Design review of a nanobody against a Pseudomonadota sulfurtransferase

The target was a sulfurtransferase from Pseudomonadota.

Target sequence: MAIEFNDTTIATDEEGYLVDPEAWTSGVAEHIAAEEGIDLTDEHWAVIRFIREYYDEHQIAVDARFVIKFLDEEFGYGDKAHNHLFELFPYGYVKQACRIAGMRRPRAWSTG

Starting nanobody, numbered sequentially along the chain: EVQLVESGGGLVQPGGSLTLSCAASGFDFSYYRMAWYRQAPGKKRELVAGISIVGSTKYMDSVKGRFTISRDNAKNSVYLQMNSLRAEDTAVYYCARPLMIGSKDQSPVHWGQGTLVTVSS

The predicted pose of the binder on its target:
């Protein structure tokens, strides 16, 4: 599967996740966000950058609980941070935020 | 490559003041959280103060009201103003770029070399 834009072809799996996170660019993020009907704001980009920073250090996609903590710490959402993550990515952290951030499909359901 | 270089440490009397500086390079500074940690002899490194991307600050309890963290994105620098210094503030102070300020589960990967602060009469 692939994403095509600006004469660039980026490989994805069947679910639309990048095969290689190193192929990611901000243009890829904008392309996937447009498919999802999401206008990327500064807070969306802060989350996207956090996911990619975590990937750079740990080579895995960050858990949603850490992103919720990040939103609270960075923007002061407190108990509202969980709901705010949903407002940013209404159809799910994994299906939207991780895809837009250029992660491989997460192994969230206990593959090890 | 990420580089963090601290300066401003030294010997100071109790009740005195110092300003620590950290010059950052090798990354787009304005998009990252920054923090100061310290390590006294025989102890683990501990968070002193952190500053978020948007400028929100966090302090350990023992330094609140005495220390002030700030950043200057135009100069790619983070600062620690230390006032009313006490003997227990004696430590090597480290600049860091943490994933999350104050997380016990995630230690920063990017650290400076450290600058020694000695508070002695």
């Amino acid at each position: 599967m692939a994403i095509e834009f600006n004469d660039t072809t980026i490989a994805t799996d069947e679910e639309g996740y990048l095969v290689d996170p190193e192929a990611w660019t901000s243009g890829v993020a904008e392309h996937i966000a447009a498919e999802e009907g999401i206008d990327l704001t500064d807070e969306h980009w802060a989350v996207i950058r956090f996911i990619r920073e975590y990937y750079d250090e740990h080579q895995i996609a960050v858990d949603a609980r850490f992103v919720i903590k990040f939103l609270d710490e960075e923007f002061g959402y407190g108990d509202k941070a969980h709901n705010h993550l949903f407002e940013l990515f209404p159809y799910g952290y994994v299906k939207q935020a991780c895809r837009i951030a250029g992660m491989r499909r997460p192994r969230a359901w206990s593959t090890g | 490559e990420v580089q963090l270089v601290e300066s401003g440490g030294g010997l100071v009397q109790p009740g005195g003041s110092l300003t620590l500086s950290c010059a950052a390079s090798g990354f787009d500074f304005s998009y990252y959280r920054m923090a100061w940690y310290r390590q006294a002899p025989g102890k683990k490194r501990e968070l002193v103060a952190g500053i978020s991307i948007v400028g929100s600050t966090k302090y350990m309890d023992s330094v609140k009201g005495r220390f002030t963290i700030s950043r200057d994105n135009a100069k790619n620098s983070v600062y620690l103003q230390m006032n009313s210094l006490r003997a227990e503030d004696t430590a090597v102070y480290y600049c860091a770029r943490p994933l999350m300020i104050g997380s016990k589960d995630q230690s920063p990967v990017h650290w400076g070399q450290g600058t020694l602060v000695t508070v002695s009469s």

All structures and binding effects described here were predicted by computation, not measured in a laboratory.

The first mutant, Y32F+M100G, was predicted to bind far worse than the starting design, which remained the incumbent. The binder's Tyr32, in CDR1, had rested against target Glu53, and its Met100, in CDR3, against target Phe66, Lys69 and Glu73. The mutant could not be placed on the target with confidence. Removing the whole methionine side chain seemed a likelier cause than removing a hydroxyl, but the substitutions were not tested apart.

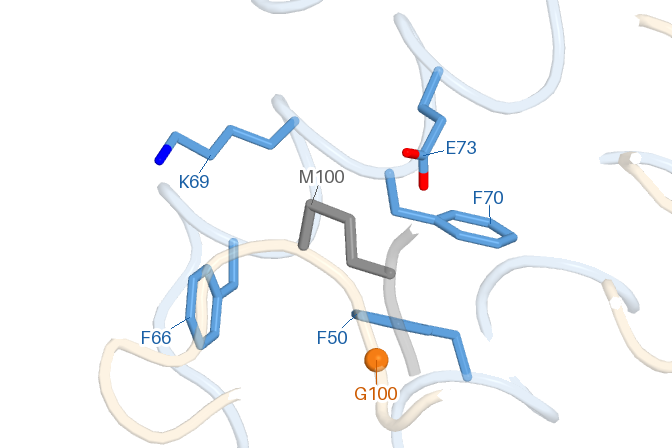
M100G is laid onto the incumbent's pose near target Phe66, Lys69 and Glu73, with the old side chain gray, the new residue orange and target residues blue. The close-ups each come from a single predicted structure, whose polar contacts are dashed; the text follows the consensus of the predictions, so the two can differ.

Y31Q+M100S was computed to be strongly unfavorable for binding. It replaced the CDR1 ring that lay against target Arg49 and put a short polar group at binder position 100. No reliable pose emerged, possibly because serine could not cover the nonpolar surface that methionine had reached.

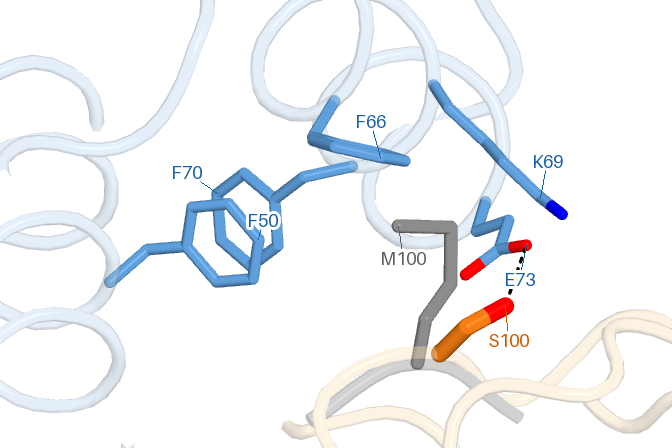
M100S is shown with target Phe50, Phe66, Lys69, Phe70 and Glu73.

Predicted binding after V54I+K58R+M100F was better than the incumbent's. The binder's Phe100 kept methionine's partners and also reached target Phe50 and Phe70, suggesting that the ring suited this aromatic patch. In CDR2, Ile54 retained the backbone hydrogen bond to target Glu74 and now packed against that residue as well as Phe75. Binder Arg58 gave up lysine's salt bridge to target Glu73, and binder Gln106 lost its hydrogen bond to target His58 and its packing on Phe66. The added packing may have outweighed these losses, and all three substitutions were carried forward.

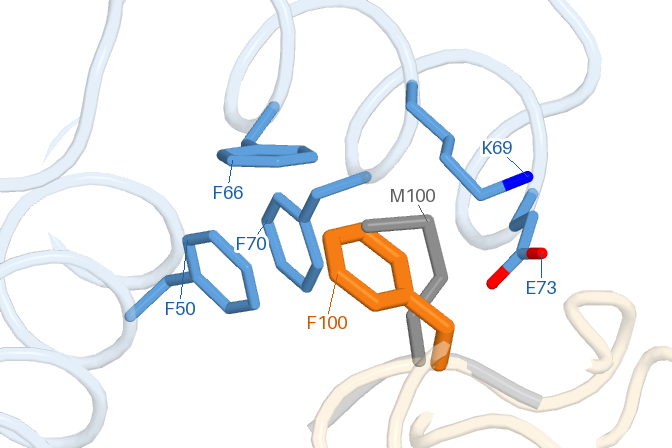
M100F is shown among target Phe50, Phe66, Lys69, Phe70 and Glu73.

Against the target, the Y31W+V109N form was predicted to perform worse than the new incumbent. Binder Trp31 spread from target Arg49 onto Trp45 and Ala46, while Asn109 in CDR3 added a hydrogen bond to target Glu57, which valine had only leaned on. These extra contacts did not explain the decline.

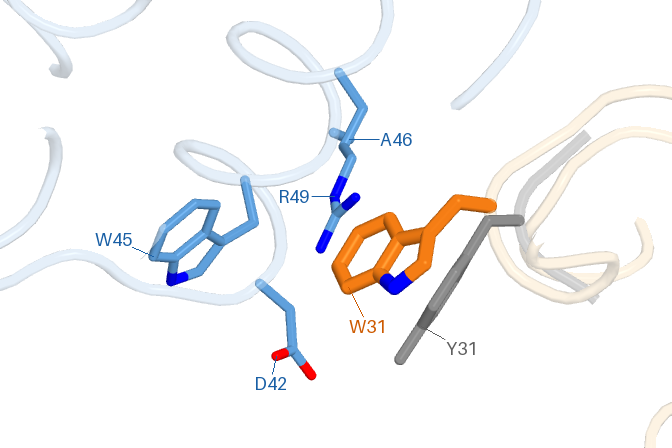
Y31W is shown beside target Asp42, Trp45, Ala46 and Arg49.

Y31Q+R33I+I101Q greatly impaired modelled binding. The binder's Arg33, in CDR1, had formed a salt bridge with target Glu53 and touched Phe70, and its Ile101, in CDR3, had made a backbone hydrogen bond to target Glu73. The mutant had no dependable pose. Isoleucine's inability to pair with a carboxylate offered one plausible reason.

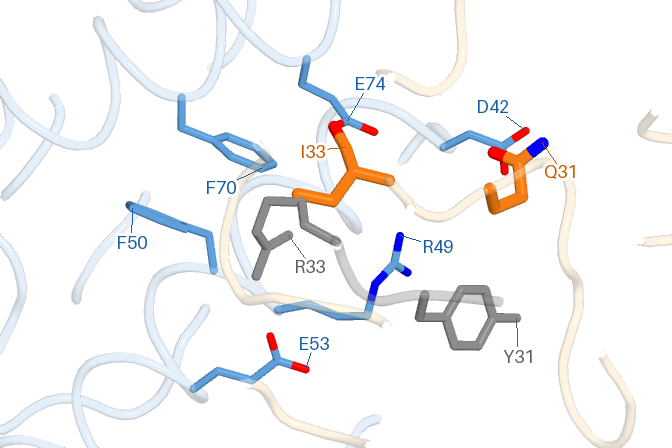
R33I and Y31Q are shown with target Arg49, Glu53 and Phe70.

For the I53W+S103E+Q106P mutant, the interface was expected to bind far worse. In CDR2, Trp53 kept isoleucine's contacts with target Glu74, added a hydrogen bond to it and reached Ala46 and Phe75. In CDR3, Glu103 formed a salt bridge with target Lys69, which serine had only grazed, while Pro106 made no lasting contact. The contacts did not account for so large a loss, though proline may have constrained the loop unfavorably.

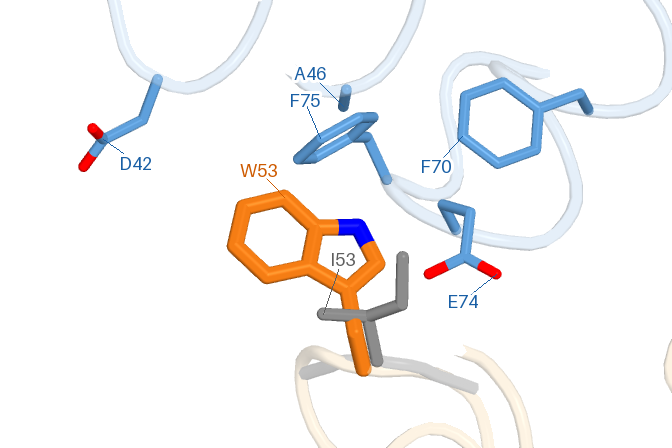
I53W is shown near target Ala46, Glu74 and Phe75.

With R33P+I54V+I101L, the nanobody was predicted to bind far worse, and its placement became uncertain. Binder Val54 merely restored the starting residue beside target Phe75, and Leu101 was a conservative change. Suspicion therefore fell on Pro33, which removed the charge facing target Glu53 and restricted the backbone.

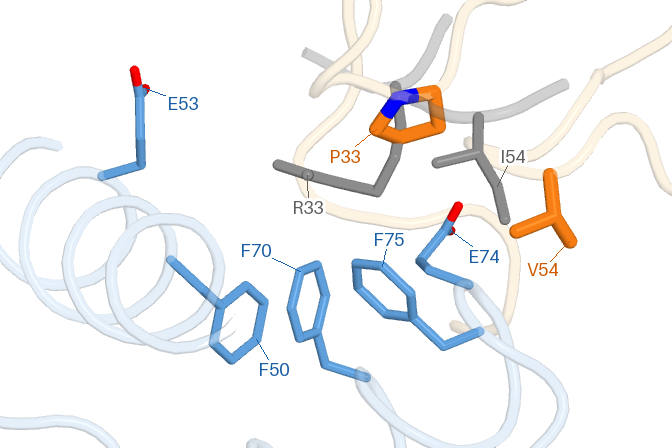
R33P and I54V are shown with target Glu53, Phe70, Glu74 and Phe75.

S52R+Q106I was computed to be favorable for binding. In CDR2, Arg52 kept serine's packing against target Glu74 and added a hydrogen bond to the backbone of Glu73. In CDR3, Ile106 settled against target Phe66, which glutamine had only brushed. Binder Arg97 also gained a salt bridge to target Glu57. In exchange, binder Arg33 left target Phe70, and target Glu73 lost its packing with binder Phe100 and its backbone hydrogen bond with binder Ile101. A positive side chain beside glutamates and a nonpolar one beside phenylalanine could each have helped, and both substitutions joined the incumbent.

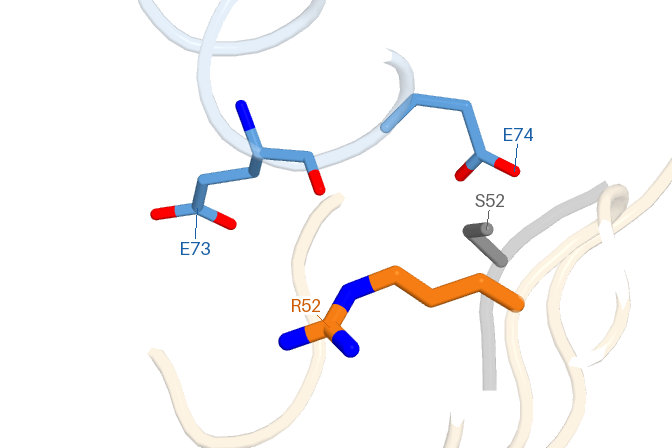
S52R is shown beside target Glu73 and Glu74.

Predicted binding after Y32L+R33F+I53L was far worse than that of the updated incumbent. Binder Tyr32 and Arg33 had both met target Glu53, and binder Ile53 had lain against target Glu74. No trustworthy complex was obtained, perhaps because both CDR1 substitutions offered only hydrocarbon to a charged residue.

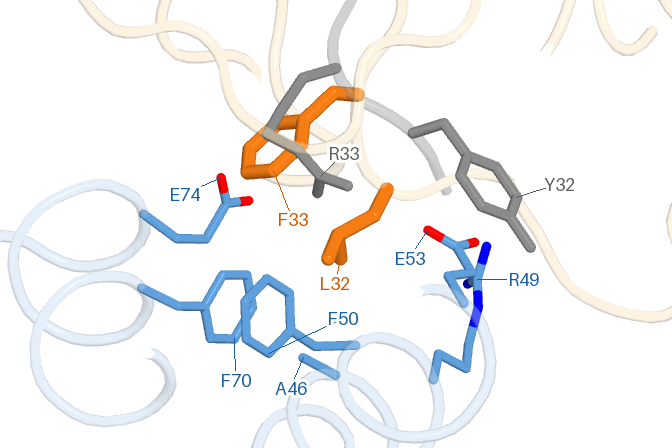
Y32L and R33F are shown near target Arg49, Phe50, Glu53 and Phe70.

The R52Y+F100Y+I106Y form performed far worse than the incumbent in the predictions. Binder Tyr52 lay against target Glu73 and Glu74 without arginine's hydrogen bond. Binder Tyr100 held target Phe50 and Phe66 but lost Lys69 and Phe70, and binder Tyr106 traded target Phe66 for a hydrogen bond to Glu57, whose salt bridge with binder Arg97 disappeared. The larger, more polar CDR3 side chains may have fitted the aromatic patch poorly.

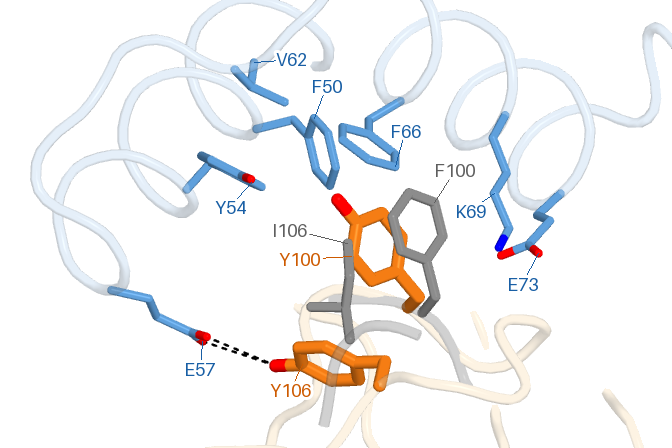
F100Y and I106Y are shown with target Phe50, Glu57, Phe66 and Lys69.

R33M+R97N+F100E sharply weakened predicted binding and left no credible pose. It removed the binder arginines that had paired with target Glu53 and Glu57, and put a carboxylate where binder Phe100 had sat among the target's phenylalanines. Either lost charge pairing or the cost of burying an acid could have been responsible.

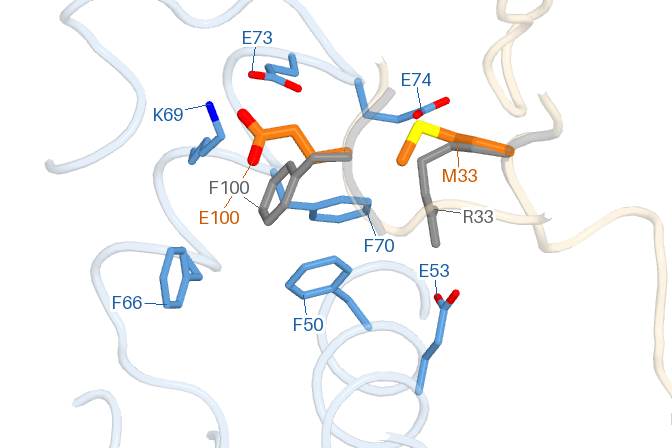
F100E and R33M are laid onto the incumbent's pose near target Phe50, Glu53, Phe66 and Phe70.

For I53F+I54W+V109I, the modelled interface bound far worse. Binder Ile53 and Ile54 had made backbone hydrogen bonds to target Glu74, and binder Val109 had touched target Glu57. Adjacent bulky rings might have kept the CDR2 backbone from approaching, but without a reliable pose this remained conjecture.

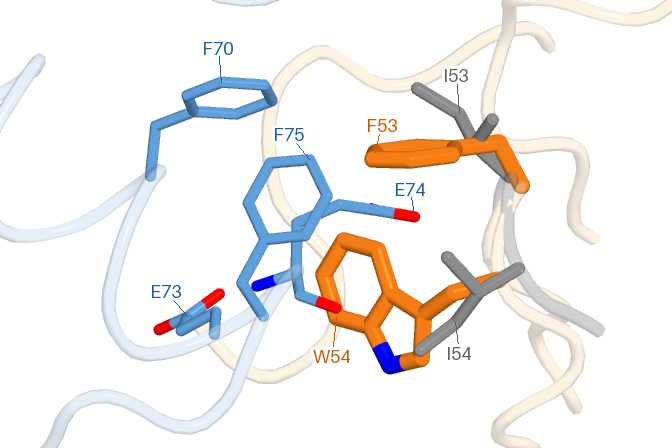
I54W and I53F are laid onto the incumbent's pose beside target Phe70, Glu73, Glu74 and Phe75.

With Y31L+F100L+V109T, the nanobody was expected to bind far worse. Binder Leu31 still met target Arg49, binder Leu100 kept phenylalanine's partners, and binder Thr109 added a hydrogen bond to target Glu57. Binder Arg58 even gained a salt bridge to target Glu73. The contacts left this result unexplained.

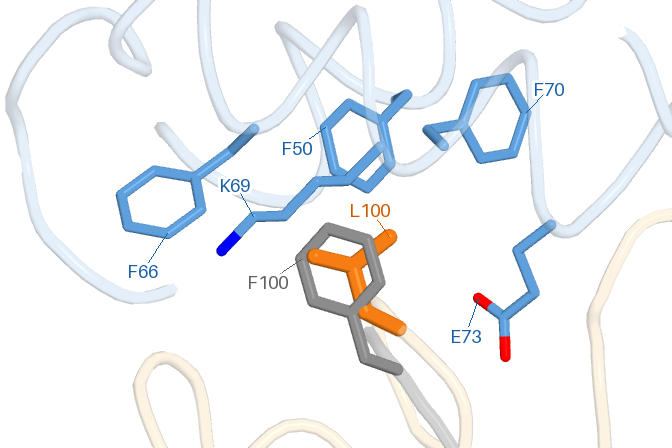
F100L is shown among target Phe50, Phe66, Lys69, Phe70 and Glu73.

Y31D+R33K+I106S was predicted to be highly unfavorable, and no convincing pose was found. Lysine preserved the binder's charge opposite target Glu53, but lacked arginine's reach and forked hydrogen-bonding group. The other substitutions removed side chains that had packed against target Arg49 and Phe66, so lysine could not be judged alone.

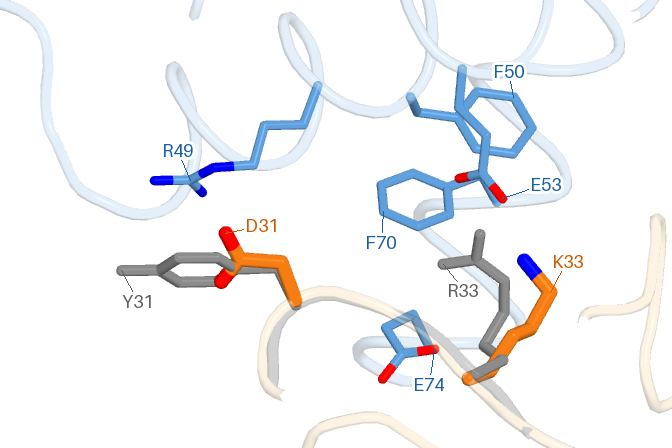
R33K and Y31D are laid onto the incumbent's pose near target Arg49, Glu53 and Phe70.

Computed binding after R33Y+P98S fell far below the incumbent's, with no settled placement. Tyrosine could not replace the salt bridge from binder Arg33 to target Glu53. Binder Pro98 had hardly touched that glutamate, although its rigidity may have helped to shape CDR3.

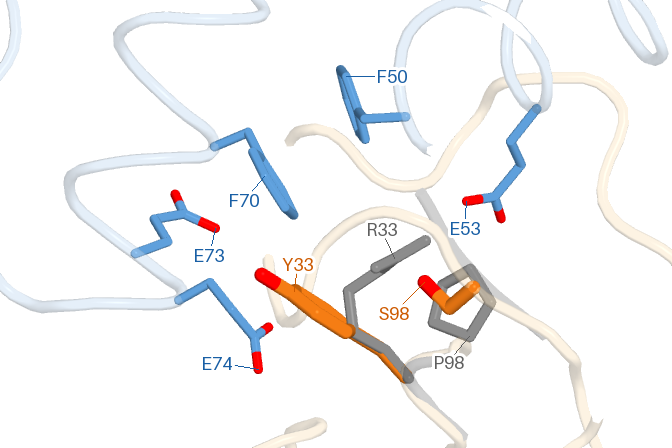
R33Y and P98S are laid onto the incumbent's pose near target Phe50, Glu53 and Phe70.

The Y31D+I54N+L99K form was predicted to perform far worse than the incumbent. Leu99 in CDR3 had nestled among target Phe50, Glu53, Tyr54 and Glu57, while binder Tyr31 and Ile54 had covered target Arg49 and Phe75, respectively. The mutant could not be positioned reliably. Despite the nearby glutamates, lysine may have been a poor replacement for leucine against the rings, though all three substitutions put packing at risk.

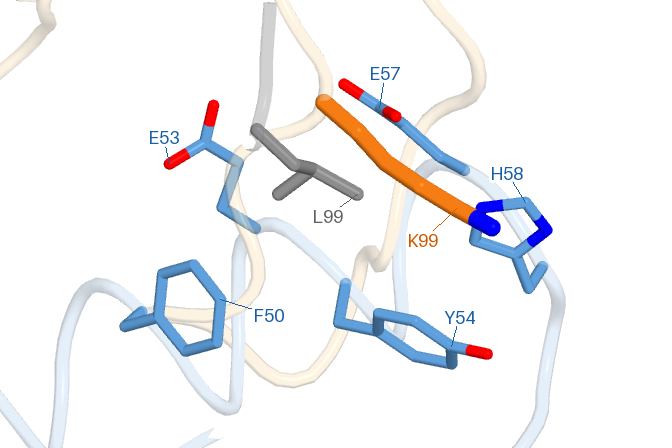
L99K is laid onto the incumbent's pose among target Phe50, Glu53, Tyr54, Glu57 and His58.

Y31F+R33E+I101L severely impaired computed binding and gave no dependable complex. The substitutions at binder positions 31 and 101 were mild, and Ile101 had by then only skimmed target Glu73. The likeliest cause was the charge reversal at binder position 33, which would have repelled target Glu53.

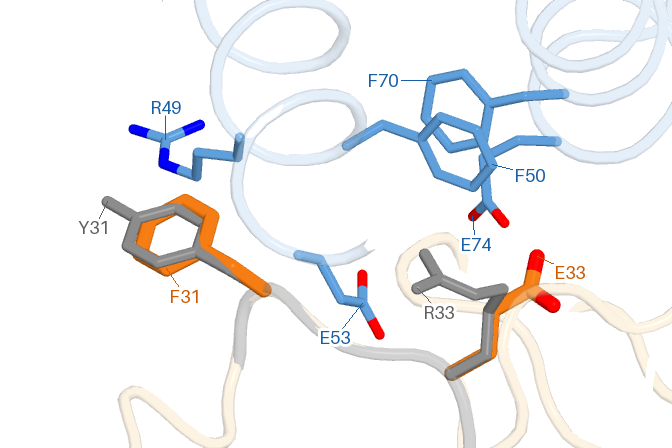
Y31F and R33E are laid onto the incumbent's pose near target Arg49, Glu53 and Phe70.

For the R52I+R97Q+I101E mutant, the interface was predicted to bind far worse. The side chains that had bonded to the target's Glu73 backbone and paired with its Glu53 and Glu57 were gone, and the pose was unresolved. Removing arginines while adding an acid probably made the binder a poorer match for this acidic surface.

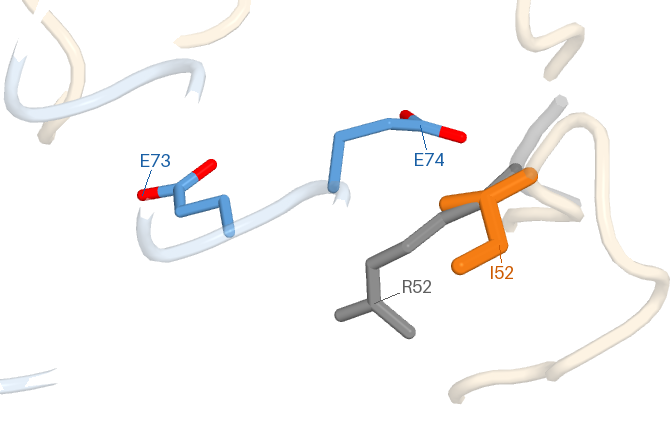
R52I is laid onto the incumbent's pose beside target Glu73 and Glu74.

With F100L+S107E, the nanobody was expected to bind about as well as the incumbent, which was retained. Binder Leu100 kept target Phe50, Lys69 and Phe70 but lost Phe66, and Glu107 in CDR3, like serine before it, made no persistent contact. Binder Arg52 gained a salt bridge to target Glu73, and binder Arg33 returned to target Phe70, possibly in compensation. Leucine thus appeared tolerable at position 100, suggesting that it had not by itself caused the loss with Y31L+F100L+V109T.

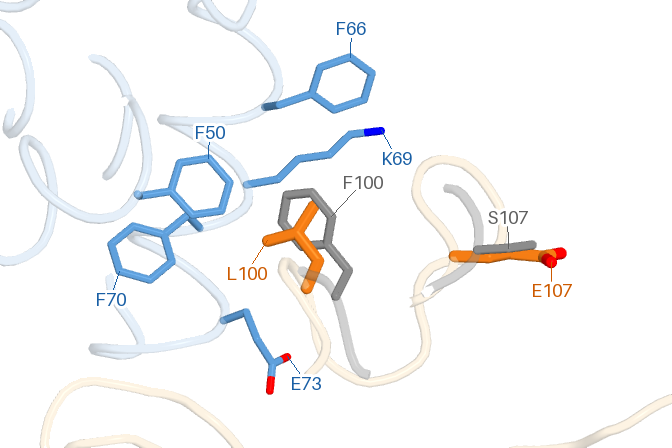
F100L and S107E are shown with target Phe50, Phe66, Lys69, Phe70 and Glu73.

The best design overall carried S52R+V54I+K58R+M100F+Q106I. It had a confidently modelled interface and was predicted to bind far better than the starting nanobody.

Final sequence: EVQLVESGGGLVQPGGSLTLSCAASGFDFSYYRMAWYRQAPGKKRELVAGIRIIGSTRYMDSVKGRFTISRDNAKNSVYLQMNSLRAEDTAVYYCARPLFIGSKDISPVHWGQGTLVTVSS

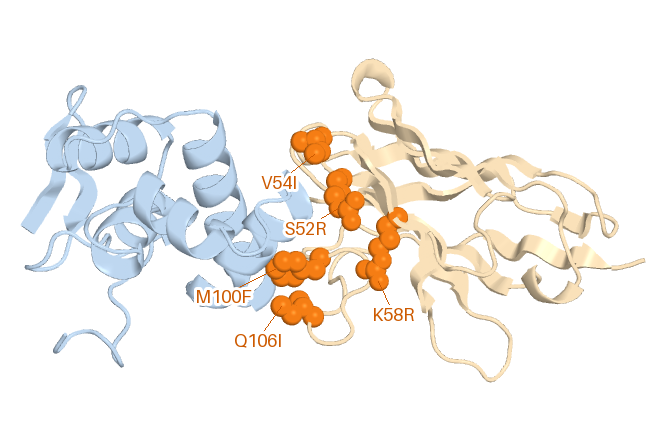
The whole final complex is shown with the target pale blue, the binder pale orange and the side chains that differ from the start as orange spheres.

The predictions favored a binder that covered the aromatic residues of the target's helices with nonpolar side chains and met the neighboring glutamates with arginines. CDR3 supplied the nonpolar cover: Leu99 against target Phe50 and Tyr54, Phe100 against target Phe50, Phe66, Lys69 and Phe70, and Ile106 against target Phe66. Leucine was a plausible alternative at position 100. Binder Arg33 and Arg97 paired with target Glu53, and Arg97 also with target Glu57. Every mutant that replaced either arginine lost a reliable pose, although each carried other substitutions too. In CDR2, the favored arrangement had Arg52 bonded to the backbone of target Glu73, with isoleucines at 53 and 54 making backbone hydrogen bonds to target Glu74.

The predictions disfavored combinations that put glycine or a polar or acidic residue at binder position 100, lysine at 99, or large rings at 53 and 54. They also supported keeping binder Tyr31 against target Arg49 and binder Val109 against target Glu57, since every mutant that changed either fared worse. No substitution was tested alone, so these preferences remained inferences. Added contacts were an unreliable guide, as several mutants gained hydrogen bonds or salt bridges and were still predicted to bind worse.